Student: How does a binder cover a greasy, methionine-rich stretch of strands while also suiting the charged side chains and exposed backbone around it? That is the problem posed by this DUF3617 domain-containing protein from Methylosinus.

The target is: MKRMTFVTLALCAVVPAIAQERLEPGLWSVTPLLQGQPVGAATERCITAEEAKSANGDEKGIAAALSAENRKGKCTIKDLKLDGPRIRFSTVCQGMTMASDLTYAKTSYEGTMTMSGPGGDQQVIGTRGRRIGACP

The starting minibinder, 86 residues long, is: SRRIRQLLYIILFFLIFQLGFEDSPLGKFKFPLKNEENKEAVKKAKKGEVLSMDEAFDVFEELEKYFKEHPEEGEKIYERLMREVQ

Backbone model:
């Protein structure tokens, strides 16, 4: 039995910051792209509701979820920016930066990850995801 | 060279994210690694196991050293990969 604090909300004229649901949990097919072309086979991945927290909700929740996914602690998440369905951030690991720019539509997403090193060389890798069902 | 660095970034991406590694043009690539821990990391990645960032960067570093000594081999692999993308 869960203790519940009940607040009956009177109509509020102030528009609250509303968390967005960008990524529906489930079984996803993920495809990497080089120069706009698929490379390698699509990979199936079960994305749980917990994992989807990296795309769903407000900025503080997403920042916390992204940091928690950095399992070994060698990377730092920086420059998180939300623009509706679009999420941008950088992952900095041992002098290498991966800049992620992803746009979500609940059951699909697409975007790019730009990898760069200390010398300024870059490689852009595209990504595309599509939800194909429930997790097994 | 720039091509070799781009190849190394692509390999690192596939190691970290496990995105169809075995079915990609890199699946036939025989990693020229001498370090036993790095050989094991690549074997894990090819089986679909998640690598730590430490493991992935260690492989990346050894490959970087190898291709500095064998740039012609790196160029051939890059050309094959980019041809398969088209």
């Amino acid at each position: 039995m869960k203790r519940m604090t009940f607040v009956t909300l009177a109509l509020c004229a102030v528009v609250p910051a509303i968390a967005q649901e960008r990524l529906e949990p489930g079984l996803w097919s993920v495809t990497p792209l080089l120069q706009g072309q698929p490379v390698g086979a699509a990979t199936e991945r079960c994305i749980t509701a917990e994992e989807a927290k990296s795309a769903n909700g407000d900025e503080k929740g997403i920042a916390a979820a992204l940091s928690a996914e950095n399992r070994k602690g060698k990377c730092t998440i920086k420059d998180l920016k939300l623009d509706g369905p679009r999420i941008r951030f950088s992952t900095v690991c041992q002098g290498m930066t991966m800049a992620s720019d992803l746009t979500y539509a609940k059951t699909s997403y697409e975007g790019t990850m730009t990898m760069s090193g200390p010398g300024g060389d870059q490689q852009v890798i595209g990504t595309r995801g599509r939800r194909i069902g429930a997790c097994p | 060279s720039r091509r070799i660095r781009q190849l190394l970034y692509i390999i690192l991406f596939f190691l970290i994210f496990q995105l169809g590694f075995e079915d990609s043009p890199l699946g036939k690539f025989k990693f020229p690694l001498k370090n036993e821990e790095n050989k094991e990391a690549v074997k894990k990645a090819k089986k679909g196991e998640v690598l730590s960032m430490d493991e992935a960067f260690d492989v990346f570093e050894e490959l970087e050293k190898y291709f500095k000594e064998h740039p012609e081999e790196g160029e051939k692999i890059y050309e094959r990969l980019m041809r398969e993308v088209q």

Tutor: Every structure and outcome here is computed, and none is measured. Each candidate mutates the running best binder, initially the starting design, and is compared with it.

Student: What does F14L do, in helix 1?

Tutor: It is predicted to be harmless. The binder's Phe14 rests against target Pro32 and Val39, while leucine reaches only Pro32. A smaller hydrophobic group seems sufficient, but with no gain it is not kept.

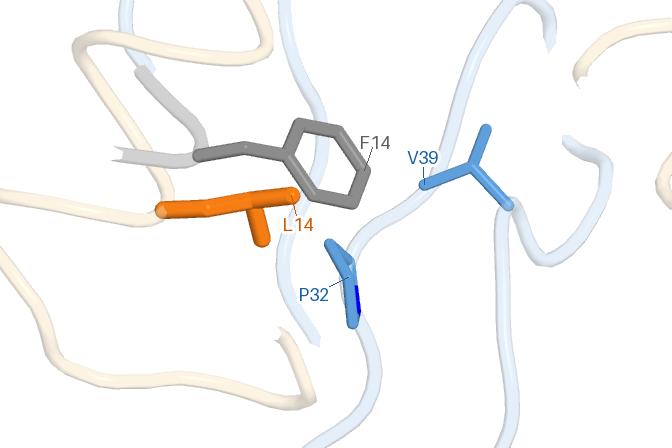
F14L beside target Pro32 and Val39, with the old side chain gray, the new one orange and target residues blue. Dashes in these pictures mark polar contacts in a single prediction; the discussion ignores those that don't recur across predictions.

Student: And F13Q in helix 1, with F60V in helix 3?

Tutor: That pair comes out neutral. Glutamine stays against target Met115 and Ile125 and hydrogen-bonds to the backbone of Met113 and Gln123, perhaps offsetting the lost ring. Neither residue at binder position 60 makes steady contact.

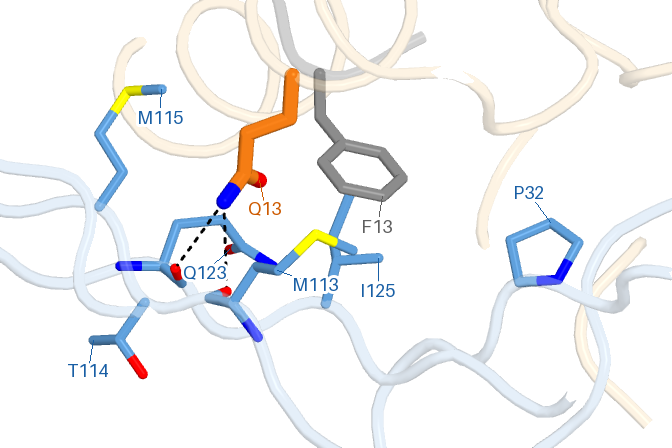
F13Q among target Met113, Met115, Gln123 and Ile125.

Student: What about Y9H and F13S, both in helix 1?

Tutor: They are predicted to be harmless too. Histidine keeps target Met96, Met115 and Gln123 but loses tyrosine's hydrogen bond to the Gly117 backbone, and serine retains only Ile125. New contacts, such as binder Ile16 with target Met98, may compensate.

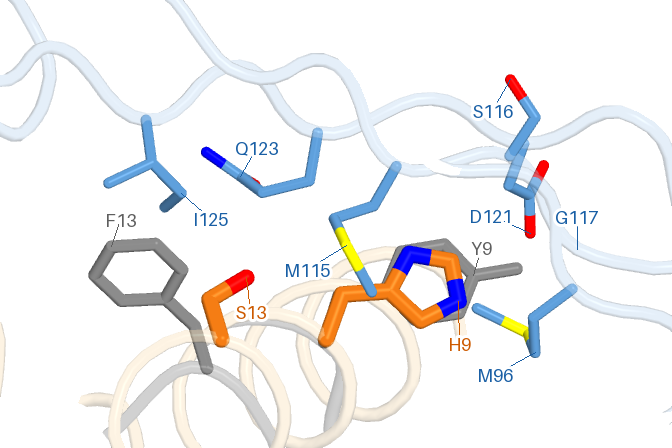
Y9H and F13S near target Met96, Met115, Gly117 and Ile125.

Student: Take E40K in helix 2 and F57W in helix 3.

Tutor: The prediction is essentially unchanged. Tryptophan covers target Cys93 and Met96 as phenylalanine does, and its added hydrogen bond to Gln94 brings no evident benefit. Binder position 40 has no stable partner either way.

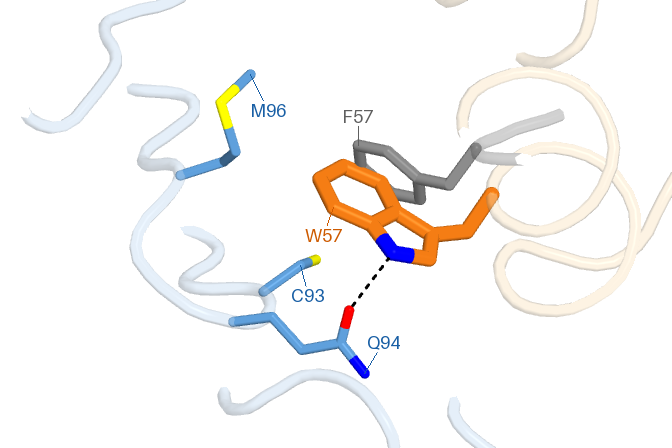
F57W against target Cys93, Gln94 and Met96.

Student: How do I10L in helix 1 and F60Y fare?

Tutor: This candidate is predicted to be neutral. Leucine keeps target Leu34 and trades Gln123 for Ile125, while the tyrosine reaches target Met96. The starting design remains the running best.

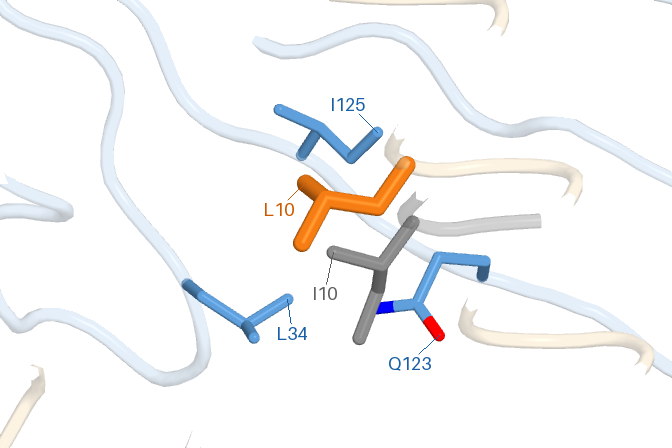
I10L with target Leu34, Gln123 and Ile125.

Student: And Y9W with D54V, in helix 3?

Tutor: Together they are predicted to be harmful. Originally, binder Tyr9 lies across target Met96 and Met115, and binder Asp54 touches target Lys74. The mutant cannot be placed reliably, so contacts cannot tell us which mutation is responsible.

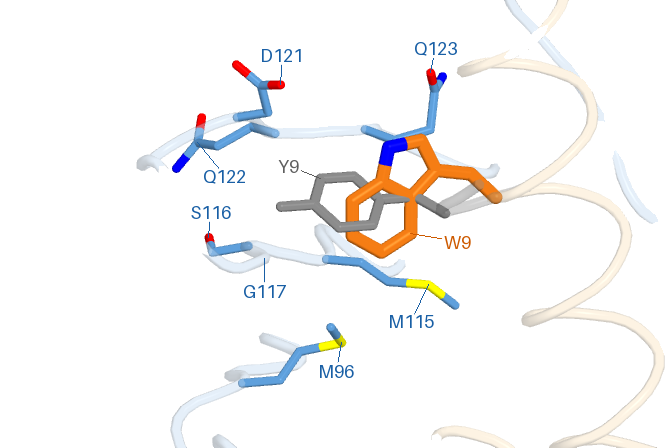
Y9W with target Met96, Met115, Gly117 and Asp121.

Student: What of V50K, in a loop, with M53Y in helix 3?

Tutor: This pair is predicted to be helpful, and the candidate becomes the running best. Where valine has no steady partner, lysine forms a salt bridge with target Glu69. Methionine touches only target Cys75, whereas tyrosine adds Ile77, Thr91 and Glu69, including a hydrogen bond between backbones at Glu69. Charge pairing and broader packing could both contribute.

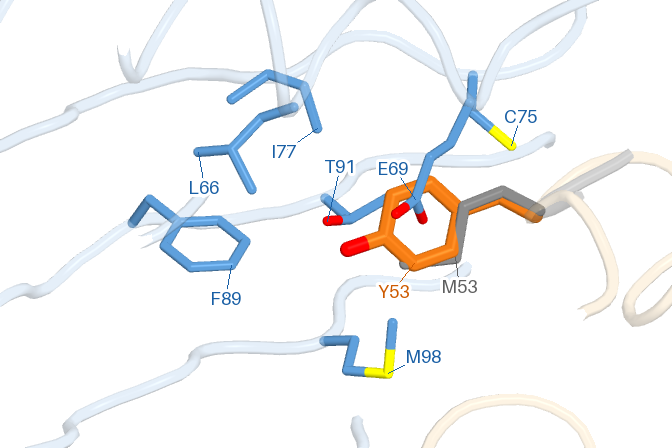
M53Y near target Glu69, Cys75, Ile77 and Thr91, with the old binder laid onto the new pose.

Student: From there, what about Q18G, in the loop after helix 1, with Y53F?

Tutor: No real change is predicted. Glycine gives up glutamine's hydrogen bonds to target Val30 and Thr43 and bonds to Arg45 through its backbone. Phenylalanine keeps target Glu69, Ile77 and Thr91, suggesting those contacts need no hydroxyl.

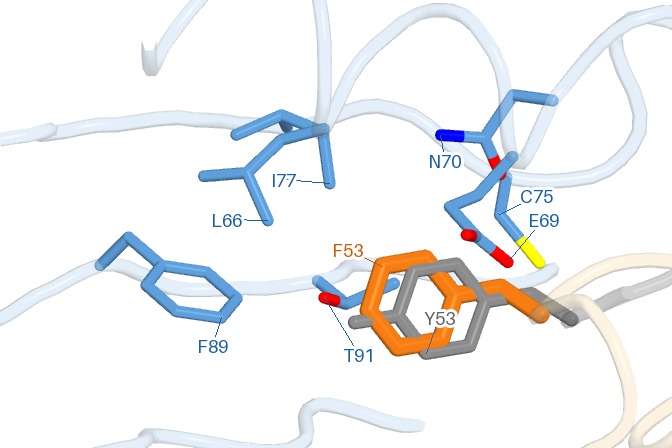
Y53F among target Glu69, Ile77, Phe89 and Thr91.

Student: And Y9L with F17G, both in helix 1?

Tutor: They are predicted to be severely harmful. Leucine keeps only target Met115 and Gln123, losing the Gly117 hydrogen bond. Glycine abandons phenylalanine's contacts with target Met98 and Met113, though its backbone bonds to Arg45. Lost packing or a glycine-loosened helix might be the cause, but neither mutation is isolated.

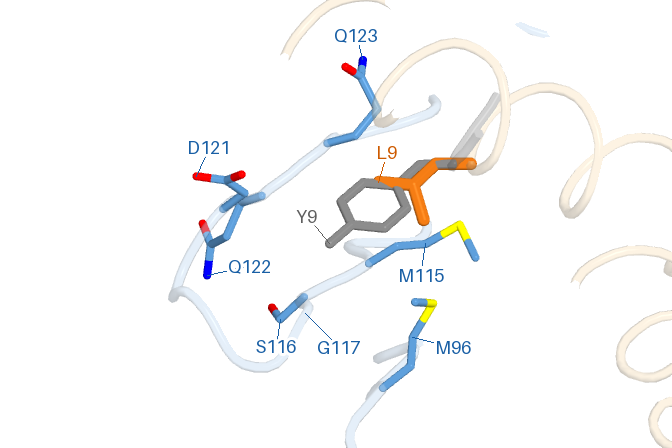
Y9L beside target Met96, Met115, Gly117 and Gln123.

Student: What about F17N with F21K, in the following loop?

Tutor: The predicted effect is helpful, so both are carried forward. Binder Asn17 leaves the target methionines and bonds through its backbone to target Arg45. Binder Phe21 only grazes target Thr43, while lysine settles against it and hydrogen-bonds to the Glu44 backbone. Polar residues may suit this polar stretch better, though the credit cannot be divided.

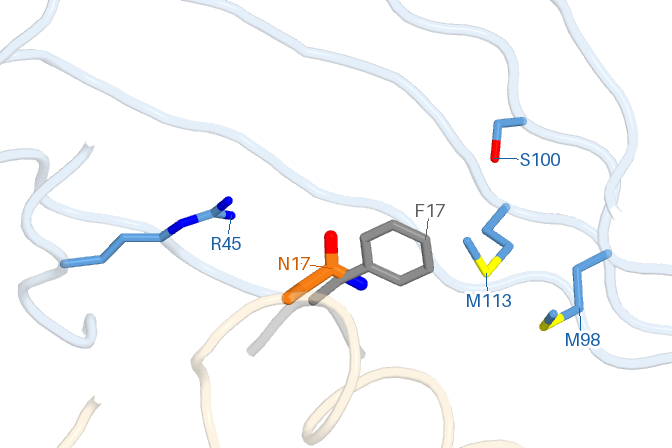
F17N with target Arg45, Met98 and Met113.

Student: How about Y53L with Q86R, at the binder's C-terminus?

Tutor: Harmless, according to the prediction. Leucine keeps target Glu69 and Cys75 while losing Ile77 and Thr91, so the ring's reach seems dispensable here. Arginine preserves glutamine's bond to target Pro38, which involves only backbone atoms.

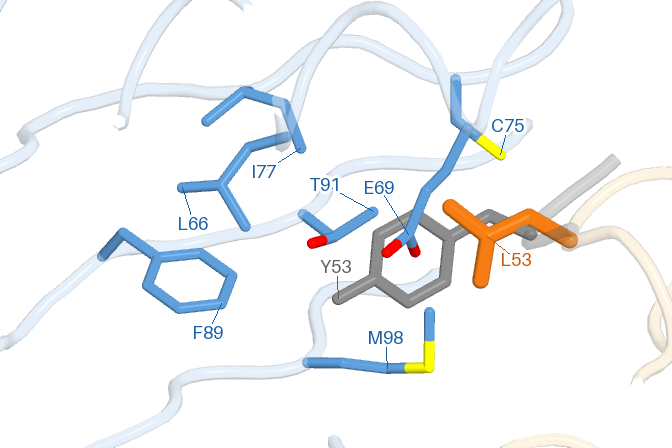
Y53L near target Glu69, Cys75, Ile77 and Thr91.

Student: And D54S with E84R, in helix 4?

Tutor: That combination is predicted to be harmful. Binder Asp54 now hydrogen-bonds to the backbone of target Glu69, Arg71 and Lys72, whereas serine merely touches Lys74. Binder Arg84 also loses glutamate's backbone bond to target Gly40. Either loss could matter.

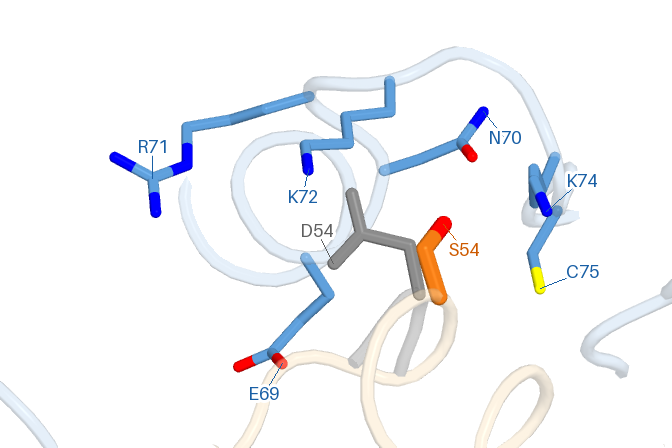
D54S beside target Glu69, Arg71, Lys72 and Lys74.

Student: What does F60Y do alone?

Tutor: It is predicted to be harmless. In this background both rings lie against target Met96, and the hydroxyl finds no new partner.

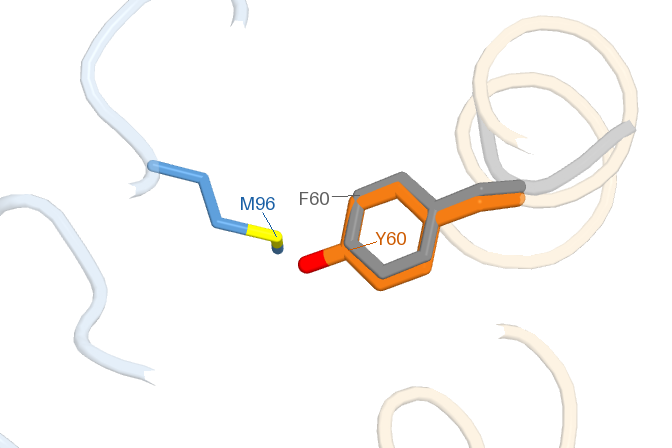
F60Y next to target Met96.

Student: Consider E55D and E61D, in helix 3.

Tutor: The predicted result is neutral. Binder Asp55 gains a salt bridge with target Lys72, while shortening binder Glu61 loses one with target Lys74. The two may cancel.

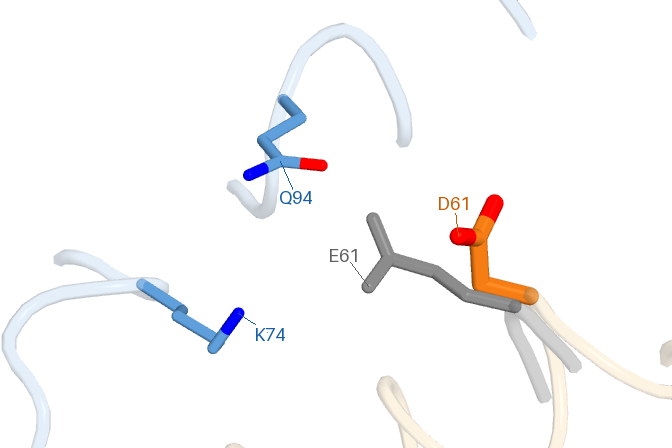
E61D with target Lys74 and Gln94.

Student: And I10L with L12Y, in helix 1?

Tutor: These are predicted to be harmless. Tyrosine meets the same target methionines as leucine, Met96, Met98 and Met115, and binder Leu10 adds target Ile125. Elsewhere, binder Lys21 loses its contacts. The running best stands.

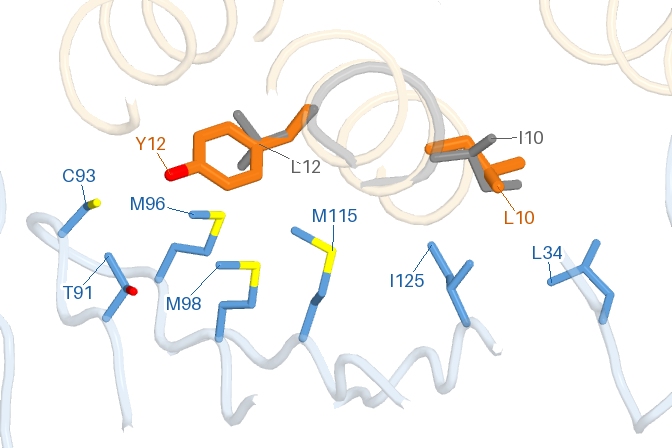
L12Y and I10L among target Leu34, Met96, Met98, Met115 and Ile125.

Student: What about E37D in helix 2, with D54P?

Tutor: The prediction marks this candidate as harmful. Proline touches target Gly73 but makes none of aspartate's hydrogen bonds, and neighboring binder Tyr53 loses its backbone bond to target Glu69. Proline lacks both a carboxylate and an amide hydrogen, making it the likelier cause, since binder position 37 loses only a glancing contact with target Lys72.

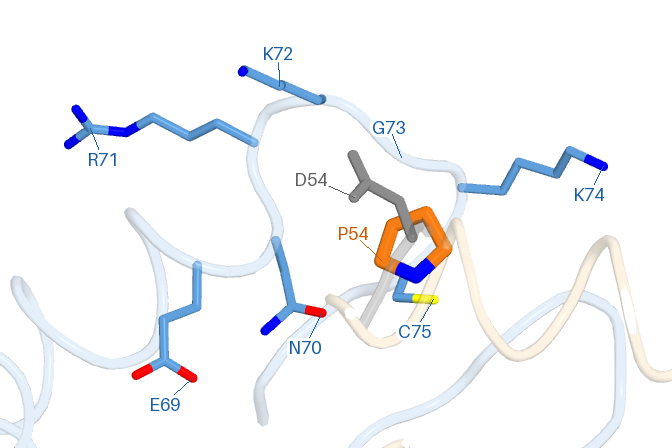
D54P beside target Glu69, Arg71, Lys72 and Gly73.

Student: How do F14S and N17D fare?

Tutor: They are predicted to be harmful. Aspartate adds a salt bridge with target Arg45, but serine loses target Pro32, and binder Gln18 loses its hydrogen bond to that arginine. Since leucine is tolerated at binder position 14, losing hydrophobic contact there may outweigh the new charge pair.

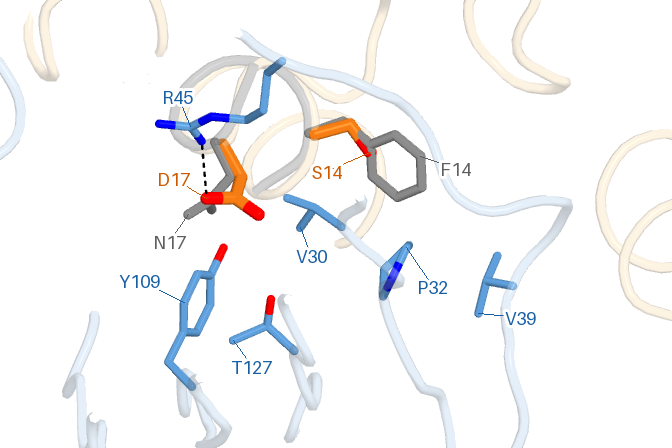
N17D and F14S near target Pro32, Val39 and Arg45.

Student: And Q18G alone?

Tutor: It is predicted to be helpful, and is kept. Glutamine leans on target Arg45 and hydrogen-bonds to it, while glycine bonds through its backbone, possibly letting the loop turn more easily. The same mutation is neutral alongside Y53F in the earlier background, so context seems to matter.

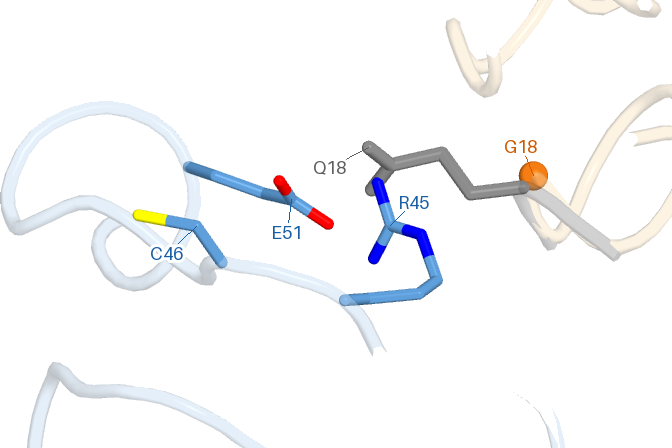
Q18G with target Arg45, Cys46 and Glu51.

Student: Which design is best overall?

Tutor: The one carrying F17N, Q18G, F21K, V50K and M53Y, which is predicted to be far better than the start and has a confidently modelled interface.

Its sequence is: SRRIRQLLYIILFFLINGLGKEDSPLGKFKFPLKNEENKEAVKKAKKGEKLSYDEAFDVFEELEKYFKEHPEEGEKIYERLMREVQ

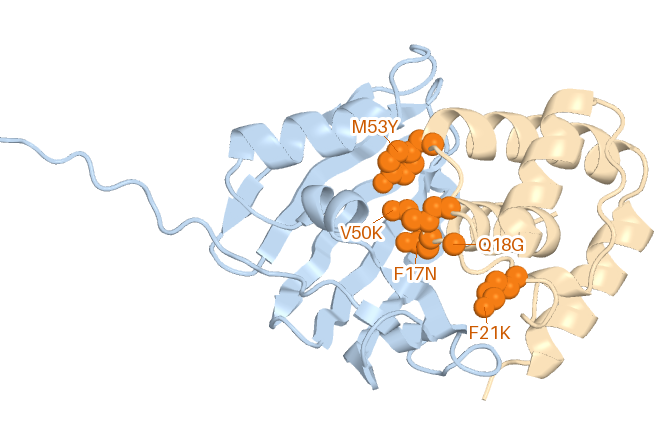
The final complex, with the target pale blue, the binder pale orange and side chains that differ from the start as orange spheres.

Student: So what does this target want from a binder?

Tutor: The predictions favor a hydrophobic center with a polar rim. Binder Tyr9, Leu12, Phe13, Phe57 and Phe60 cover the target's methionines, while binder Ile10 and Phe14 meet target Leu34 and Pro32. This center accepts several substitutions, even polar ones at position 13, but shows no gain from them.

At the rim, they favor binder Asn17, Gly18 and Lys21 near target Thr43 to Arg45, and binder Lys50 near target Glu69, accompanied by an aromatic residue or leucine at position 53. Aspartate is preferred at binder position 54, where it bonds to the target's loop backbone. Binder positions 84 and 86 add backbone bonds to target Gly40 and Pro38.

They disfavor candidates that replace binder Asp54 with valine, serine or proline, or that pair F14S with N17D, and most strongly Y9L with F17G. Each warning comes from paired mutations, so the blame on any single residue remains an inference.